Engineer: The target is a GntR family regulatory protein from Bacillus.

Target sequence: MTYFKAVIDDTHHITKPIDKLIYTILYAGISNDTNSLSPSVSEIAMKARCSERTVRRALRTLQTLNLIDIKPRFDDYGQSTNLYTLLPIPTHFINGVTNGNEDSKEDVA

Starting minibinder sequence: DENGYPNGINSAESAEDALDAMYIIRRDFLNAMKVASGLDLRDLKNQLRAIEDMIAETKRKLAAFRAAQ

Here is the predicted structure of the unmutated complex.
């Protein structure tokens, strides 16, 4: 099973299908030699068939979960499209492993 | 990939894995639609069409990868 499928199969961290869809749009847009792409928010919204506001919210959620990194880019006329980098998938997405039996909290060291 | 990095759709195998994941997303949209109404349901129907478009595109990529083998 690929690490991408582990993100999509997750029920704990990504609760909205639209956020999974937007992550998938980024994944499908990656070239063979990179983990990065720079679509416009408008392009993502068109592919996802949702509003740009929804795209921005979804991207913030993915960033907060450490699934993507977002770097603004600029040219001589102002901000260009952002650079999105898909990050190594956090280990608790993959297996939900806890270190031993911890009765009082879910967080692990 | 083996290092945990998502490498995109670049082979028949990665296209097949992506399709499996896309069908999970499609199921998630269908399940959300069961409890939605009004504008939420309309939005989910649009997004279901979006994932169905991606599935169709990925099947075409899969066919192209297989033809190139």
């Amino acid at each position: 099973m690929t690490y991408f499928k582990a993100v999509i199969d997750d029920t704990h961290h990504i609760t909205k299908p639209i956020d999974k869809l937007i992550y998938t749009i980024l994944y499908a847009g990656i070239s063979n030699d990179t983990n990065s792409l720079s679509p416009s928010v408008s392009e993502i919204a068109m592919k996802a068939r949702c509003s740009e506001r929804t795209v921005r919210r979804a991207l913030r959620t993915l960033q907060t979960l450490n699934l993507i990194d977002i770097k603004p880019r600029f040219d001589d006329y102002g901000q260009s499209t952002n650079l999105y980098t898909l990050l190594p998938i956090p280990t608790h997405f993959i297996n939900g492993v806890t270190n031993g039996n911890e009765d009082s909290k879910e967080d692990v060291a | 990939d083996e290092n945990g990095y998502p490498n995109g759709i670049n082979s028949a195998e990665s296209a097949e894995d992506a399709l499996d994941a896309m069908y999970i997303i499609r199921r998630d949209f269908l399940n959300a639609m069961k409890v939605a109404s009004g504008l939420d349901l309309r939005d989910l129907k649009n997004q279901l069409r979006a994932i169905e478009d991606m599935i169709a595109e990925t099947k075409r990529k899969l066919a192209a990868f297989r033809a190139a083998q």

Analyst: Every structure and every effect on binding discussed here is computed, not measured.

Engineer: The first variant is Gly4Leu, in the binder's opening loop, where the glycine only grazes target Tyr3, Leu87, Pro88 and Ile89. Does it bind more poorly than the starting design, its parent, as my colleague thinks?

Analyst: No, predicted binding is comparable. Leu4 rests against target Ile94 and forms a hydrogen bond with Ile89, backbone to backbone. However, binder Pro6 loses its backbone hydrogen bond to target Asn35, so gain and loss may cancel. The parent stays.

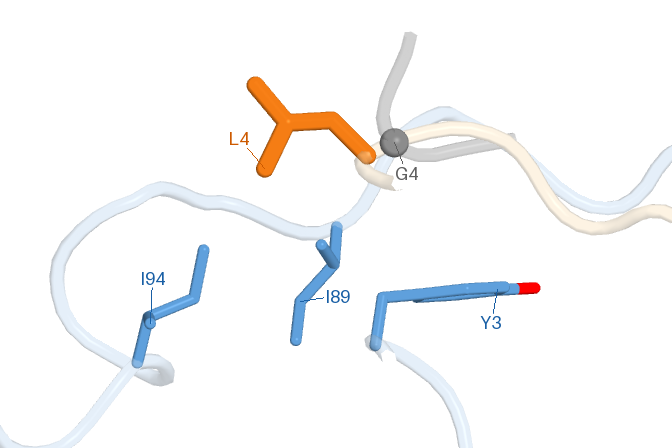
Gly4Leu with target Tyr3, Ile89 and Ile94, showing the old residue in gray, the new one in orange and the target's residues in blue. Only one of the repeated predictions is pictured each time, with dashes for its possible hydrogen bonds; the text goes by what most predictions agree on, which may be fewer bonds.

Engineer: Lys61, in the binder's second helix, just brushes target Ala28. Would Lys61Arg be a step backward?

Analyst: More like standing still, by the prediction. Arginine keeps the positive charge and donates a hydrogen bond to the Ala28 backbone, while binder Ile24 picks up target Asp9. A bond at the rim competes with water, which may be why it adds nothing evident. The mutation is not kept.

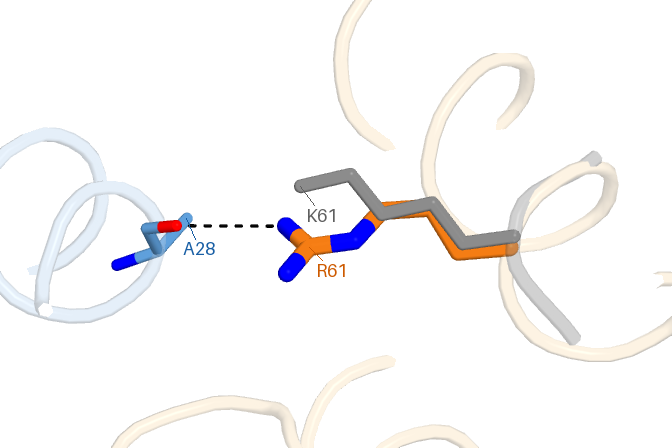
Lys61Arg beside target Ala28.

Engineer: Asp28, in the first helix, lies against target Pro17 and forms a salt bridge with Lys20. Does Asp28Asn strengthen or weaken the complex?

Analyst: It is predicted to do neither. Asparagine has nearly the same shape and still touches Pro17, but without the charge it loses the salt bridge. That ion pair therefore seems dispensable. The parent is unchanged.

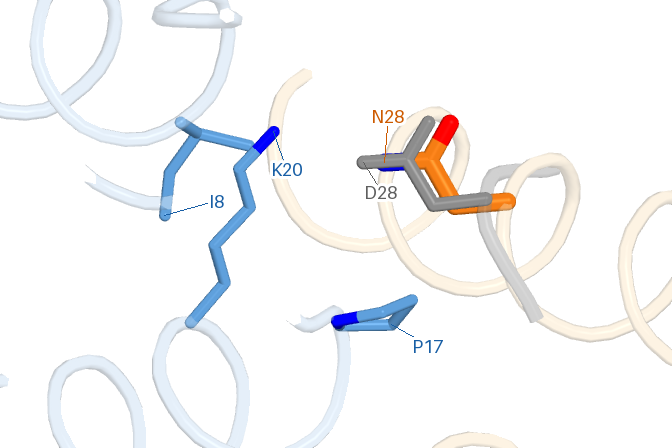
Asp28Asn with target Ile8, Pro17 and Lys20.

Engineer: Loop residue Asn3 has no lasting contact with the target, while Met22 in the first helix sits against target Thr24. Is Asn3Ser + Met22Val neutral for binding?

Analyst: No, it is predicted to be detrimental, and the pair is dropped. Ser3 meets target Tyr3, but Val22 hardly reaches Thr24. Valine is shorter than methionine and less suited to a helix, so it is a plausible cause, though the two mutations are not separated.

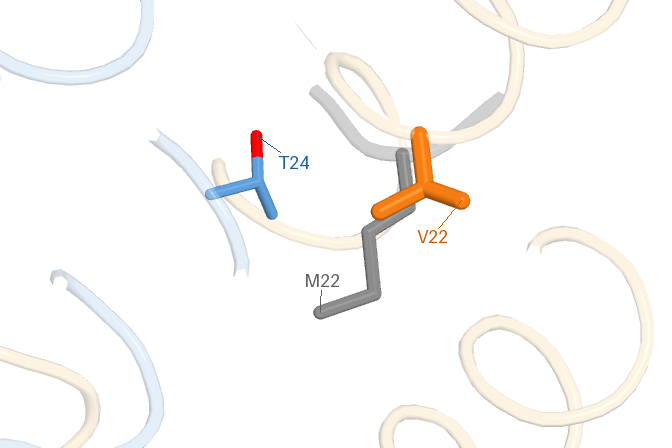
Met22Val beside target Thr24.

Engineer: Loop residue Asn10 touches target Asn32, and Phe29 in the first helix covers target Pro17, Ile18 and Leu21. Tell me whether Asn10Arg + Phe29Leu affects binding.

Analyst: It doesn't appear to in the model. Arg10 keeps the Asn32 contact, hydrogen-bonds to that residue's backbone and forms a salt bridge with target Asp33. The smaller Leu29 retains only Pro17. Nearby, binder Ile25 loses target Leu21 and binder Asp28 loses Pro17, although binder Gln47 now reaches Leu21. The polar gains may offset the thinner hydrophobic packing, or both may matter little. Neither mutation is carried forward.

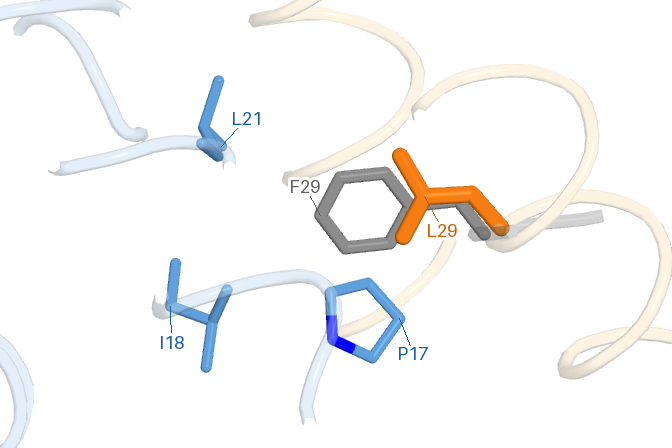
Phe29Leu with target Pro17, Ile18 and Leu21.

Engineer: Asp1, at the binder's very tip, makes only glancing contact with target Tyr3. Is Asp1Ser harmful or helpful?

Analyst: Helpful, according to the prediction, and this variant becomes the parent. Ser1 has no consistent partner on the target. The mutation removes a negative charge from the end of the chain, but the contacts do not explain the gain.

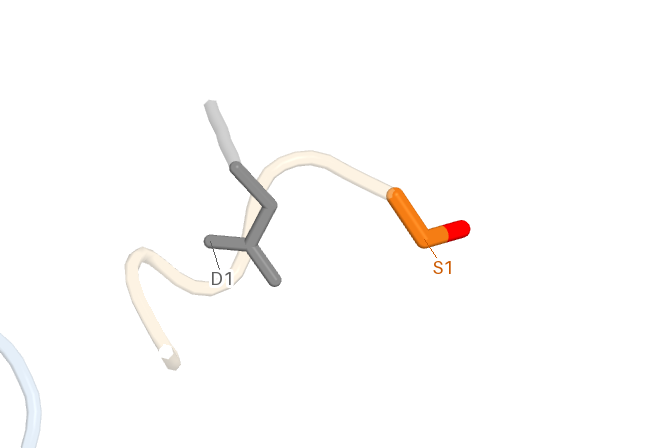
Asp1Ser with the old binder superimposed on the new pose, and no target residue near enough to draw.

Engineer: Loop residue Pro6 lies against target Tyr27 and Leu86, with a backbone hydrogen bond to Asn35. Asp53, in the second helix, pairs with target Arg49. Is my colleague right that Pro6Met + Asp53Glu binds more poorly than the new parent?

Analyst: No, it is predicted to bind more strongly. Met6 gives up the Asn35 bond but keeps Tyr27 and Leu86 and adds target Tyr3 and Phe4. Glu53 preserves the salt bridge, and binder Asp17 gains a hydrogen bond to target Thr2 and contact with Lys5. A long, flexible, nonpolar side chain probably fills this aromatic pocket better than proline, though glutamate also suits a helix better than aspartate. The credit belongs to the pair, and both join Ser1 in the parent.

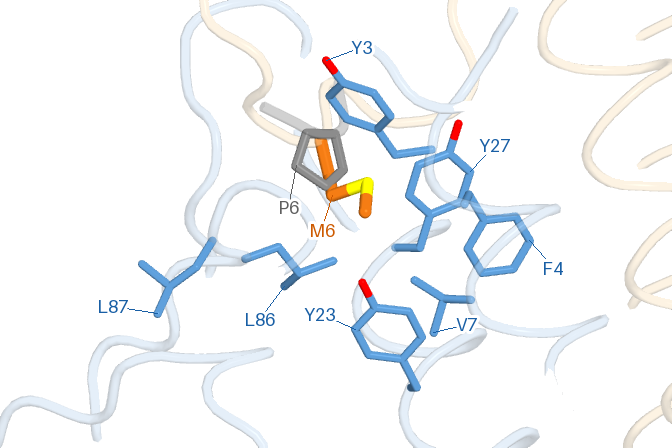
Pro6Met among target residues including Tyr3, Phe4, Tyr27 and Leu86.

Engineer: In the first helix, Ile24 touches target Ile8 and Asp9, and Phe29 still covers target Pro17, Ile18 and Leu21. Would Ile24Tyr + Phe29Glu be a step backward?

Analyst: Yes, predicted binding worsens, so the parent stands. Tyr24 keeps both partners, but Glu29 loses Ile18 and only skims Pro17 and Leu21. Binder Asp17 and Asp20 also lose their contact and salt bridge, respectively, with target Lys5. A carboxylate is a poor replacement for an aromatic ring on a hydrophobic patch, which is the likelier explanation, although the bulkier tyrosine may contribute.

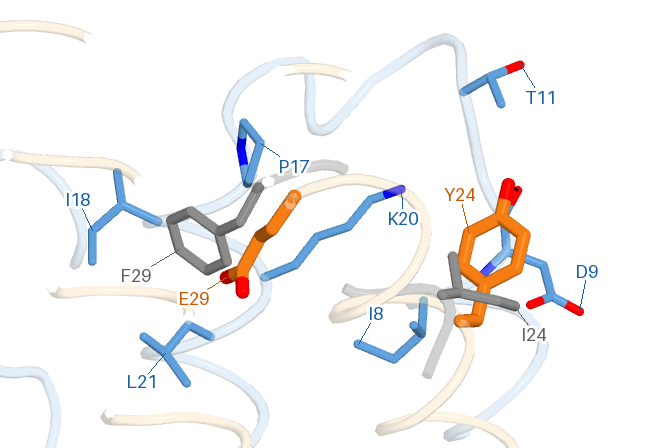
Ile24Tyr + Phe29Glu with target residues including Ile8, Asp9, Pro17, Ile18 and Leu21.

Engineer: In this parent Asn3 grazes target Pro88, and Ile51 in the second helix rests on target Leu21. Does Asn3Met + Ile51Leu strengthen or weaken the complex?

Analyst: Neither, as modelled. Met3 likewise only grazes Pro88, and Leu51 still meets Leu21, as suits a swap between similar hydrophobic residues. Binder Met6 adds target Ile89 and binder Gln47 adds Cys50, while binder Asp17 loses its hydrogen bond to Thr2. The pair is set aside.

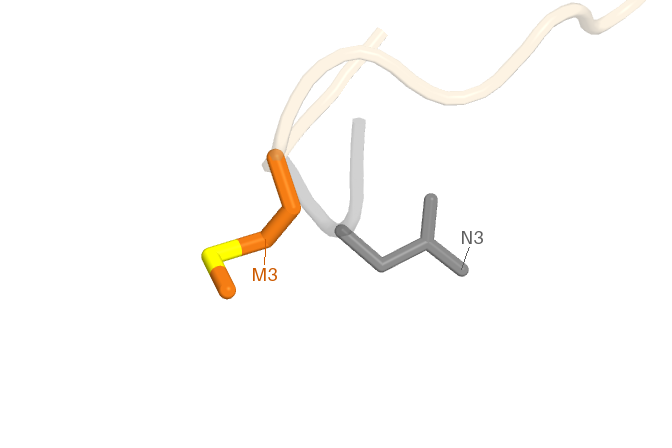
Asn3Met, with no target residue close enough to be shown.

Engineer: Ala18, in the first helix, lightly touches target Phe4 and Tyr27. Is Ala18Gly a neutral change?

Analyst: Yes, it is predicted to be neutral. Gly18 keeps only a faint contact with Phe4. Binder Ile25 gains target Thr24, and binder Asp17 slips off Lys5. The methyl group apparently contributes little, but the parent keeps its alanine.

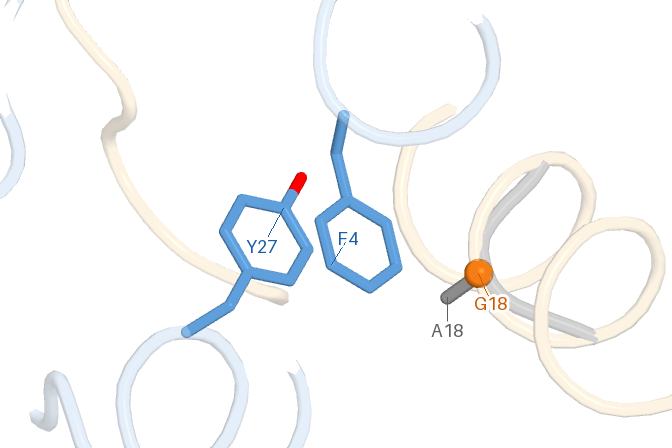
Ala18Gly with target Phe4 and Tyr27.

Engineer: Gln47, in the second helix, leans on target Ile18. Tell me whether Gln47Gly affects binding.

Analyst: The prediction suggests not. Gly47 loses Ile18 and has only marginal contact with target Leu21 and Ala48. Binder Gly4 gains a backbone hydrogen bond with target Ile89, and binder Asp17 loses its bond to Thr2. Since binder Phe29 also contacts Ile18 in the parent, the glutamine may be largely redundant. The mutation is not adopted.

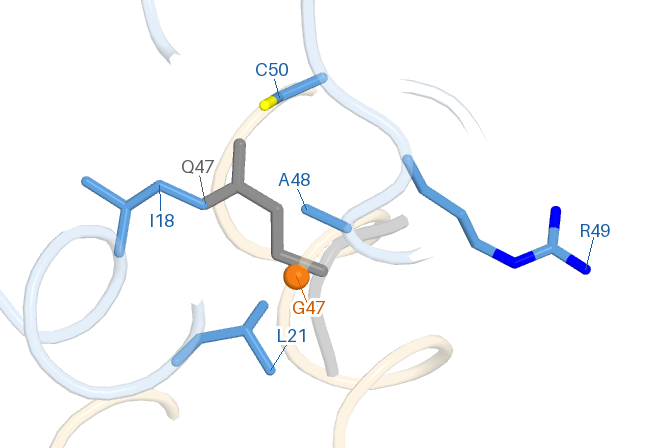
Gln47Gly with target residues including Ile18, Leu21 and Ala48.

Engineer: Loop residue Tyr5 lies across target Asn35, Leu87 and Pro88, and Glu13 in the first helix touches target Met1. Is Tyr5Glu + Glu13Ser harmful or helpful?

Analyst: Neither, going by the prediction, and the parent remains. Glu5 merely brushes target Tyr3, and Ser13 has no regular contact. The contacts do not explain why losing so much costs nothing evident. These positions may matter less than the structure suggests.

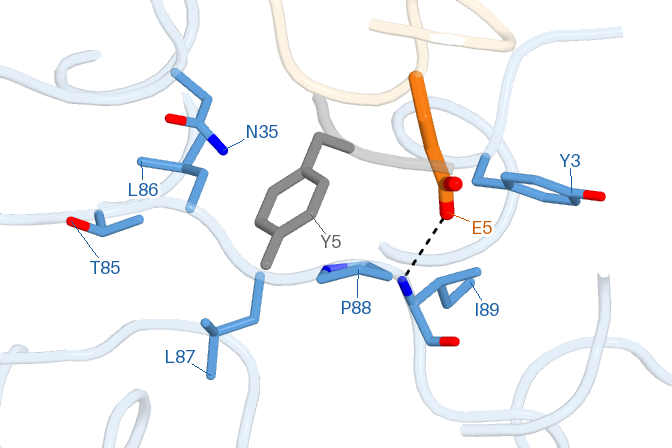
Tyr5Glu with target residues including Tyr3, Asn35, Leu87 and Pro88.

Engineer: Back at Asn3, with its light touch on target Pro88, my colleague expects Asn3Ile to bind more poorly than the parent. Is that so?

Analyst: No, computed binding is comparable. Ile3 settles against target Tyr3, but a nonpolar contact near a presumably mobile chain end may be worth little. The parent keeps Asn3.

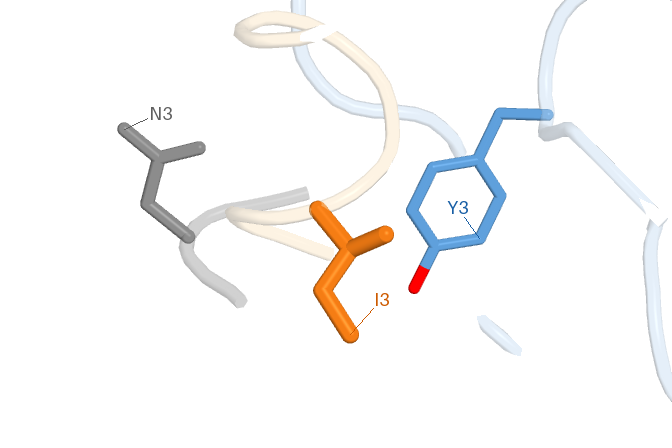
Asn3Ile beside target Tyr3, with the old binder superimposed on the new pose.

Engineer: Asp28 still contacts target Pro17 and pairs with Lys20. Would Asp28Met be a step backward?

Analyst: The model has it standing still. Met28 lies against both Pro17 and Lys20, exchanging the ion pair for nonpolar contact. Binder Asp20 loses its salt bridge to target Lys5, and binder Ile24 loses Asp9. Together with Asp28Asn, this suggests that position 28 needs no negative charge. The parent is unchanged.

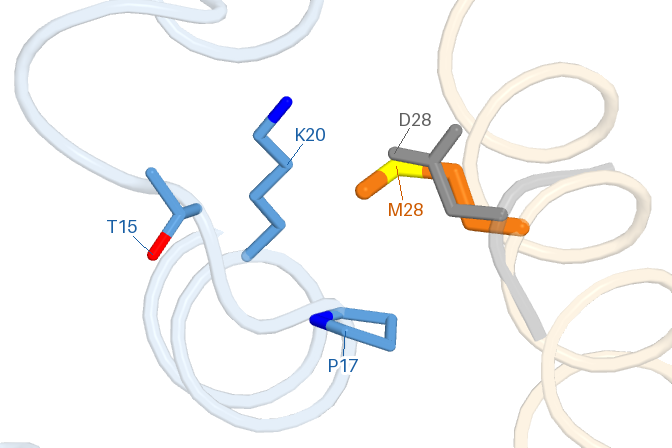
Asp28Met with target Thr15, Pro17 and Lys20.

Engineer: Met6 sits among target Tyr3, Phe4, Tyr27 and Leu86. Does Met6Asp strengthen or weaken the complex?

Analyst: It is predicted to weaken it, so methionine stays. Asp6 hydrogen-bonds to target Asn35 but loses all the pocket contacts. Binder Tyr5 also comes away from Asn35, while binder Asn3 picks up target Tyr3. A short, charged side chain presumably cannot replace the hydrophobic packing. This single mutation shows that position 6 matters in the model, though it does not settle how much of the earlier gain came from Pro6Met.

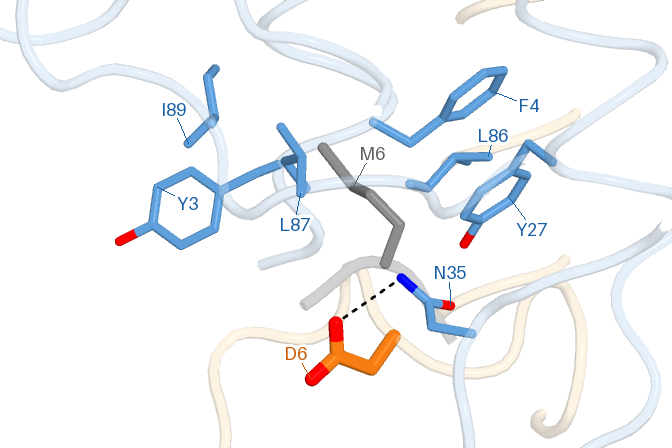
Met6Asp with target residues including Tyr3, Phe4, Tyr27, Asn35 and Leu86.

Engineer: Is Asn3Thr, at the loop position that skims target Pro88, neutral for binding?

Analyst: Yes, neutral as predicted here, and it is not kept. Thr3 makes no persistent contact. Position 3 now appears tolerant of several side chains, which points toward Met22Val in the earlier Asn3Ser + Met22Val loss, without proving it.

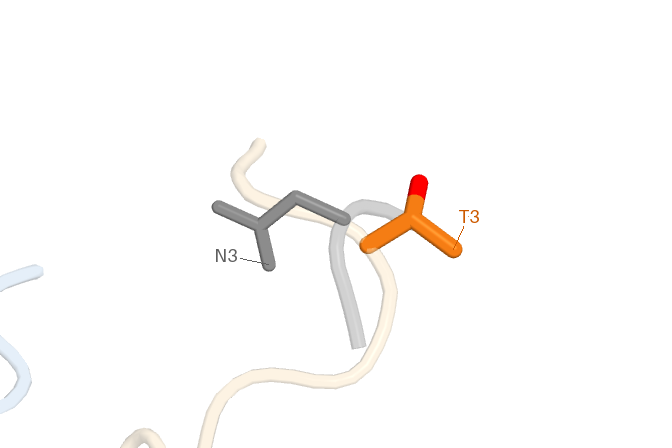
Asn3Thr, with no target residue within drawing range.

Engineer: Asn46, in the second helix, touches target Arg49. Tell me whether Asn46Asp affects binding.

Analyst: It doesn't appear to in the prediction. Asp46 still touches the arginine but forms no salt bridge despite its opposite charge. Binder Glu53 already pairs with that residue in the parent, so another acid may have little to add. The parent stays.

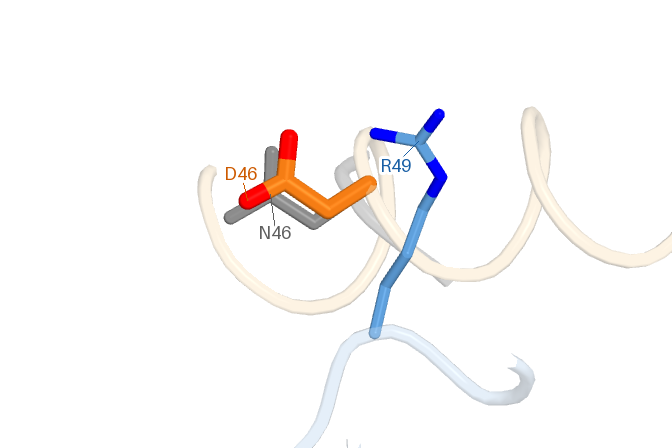
Asn46Asp beside target Arg49.

Engineer: Which design comes out best overall?

Analyst: The one carrying Asp1Ser + Pro6Met + Asp53Glu. It is predicted to bind better than the starting design, and its interface is modelled with confidence.

Final sequence: SENGYMNGINSAESAEDALDAMYIIRRDFLNAMKVASGLDLRDLKNQLRAIEEMIAETKRKLAAFRAAQ

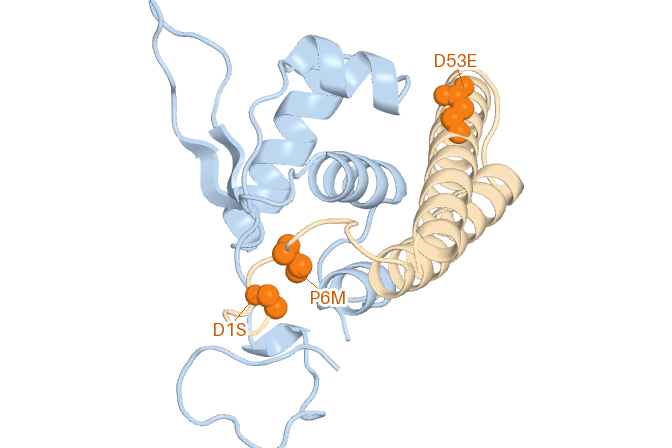
The final complex, with the target in pale blue, the binder in pale orange and the side chains that differ from the start as orange spheres.

Engineer: What does this target want from a binder?

Analyst: The predictions mainly favor hydrophobic coverage. The clearest case is binder position 6, where a long nonpolar side chain such as methionine fills the pocket of target Tyr3, Phe4, Tyr27 and Leu86. They also favor a large hydrophobe at position 29, over target Pro17, Ile18 and Leu21, and methionine at 22, against target Thr24, though that evidence comes from paired mutations. Binder Ile9, Ala21, Ile25, Ala50 and Met54 extend the nonpolar surface but are untested, and position 51 accepts isoleucine or leucine.

Around this core, the best model has salt bridges from binder Asp20, Asp28, Glu53 and Glu57 to target Lys5, Lys20, Arg49 and Lys47, respectively. The one from Asp28 seems expendable, and extra polar contacts at the rim bring no clear predicted gain. Serine is favored over aspartate at position 1 for reasons that remain unclear, while positions 3, 4, 18, 46, 47 and 61 tolerate the mutations tried singly. The predictions argue against an acidic side chain at position 6 and, less certainly, against an acid at 29 or a shorter side chain at 22.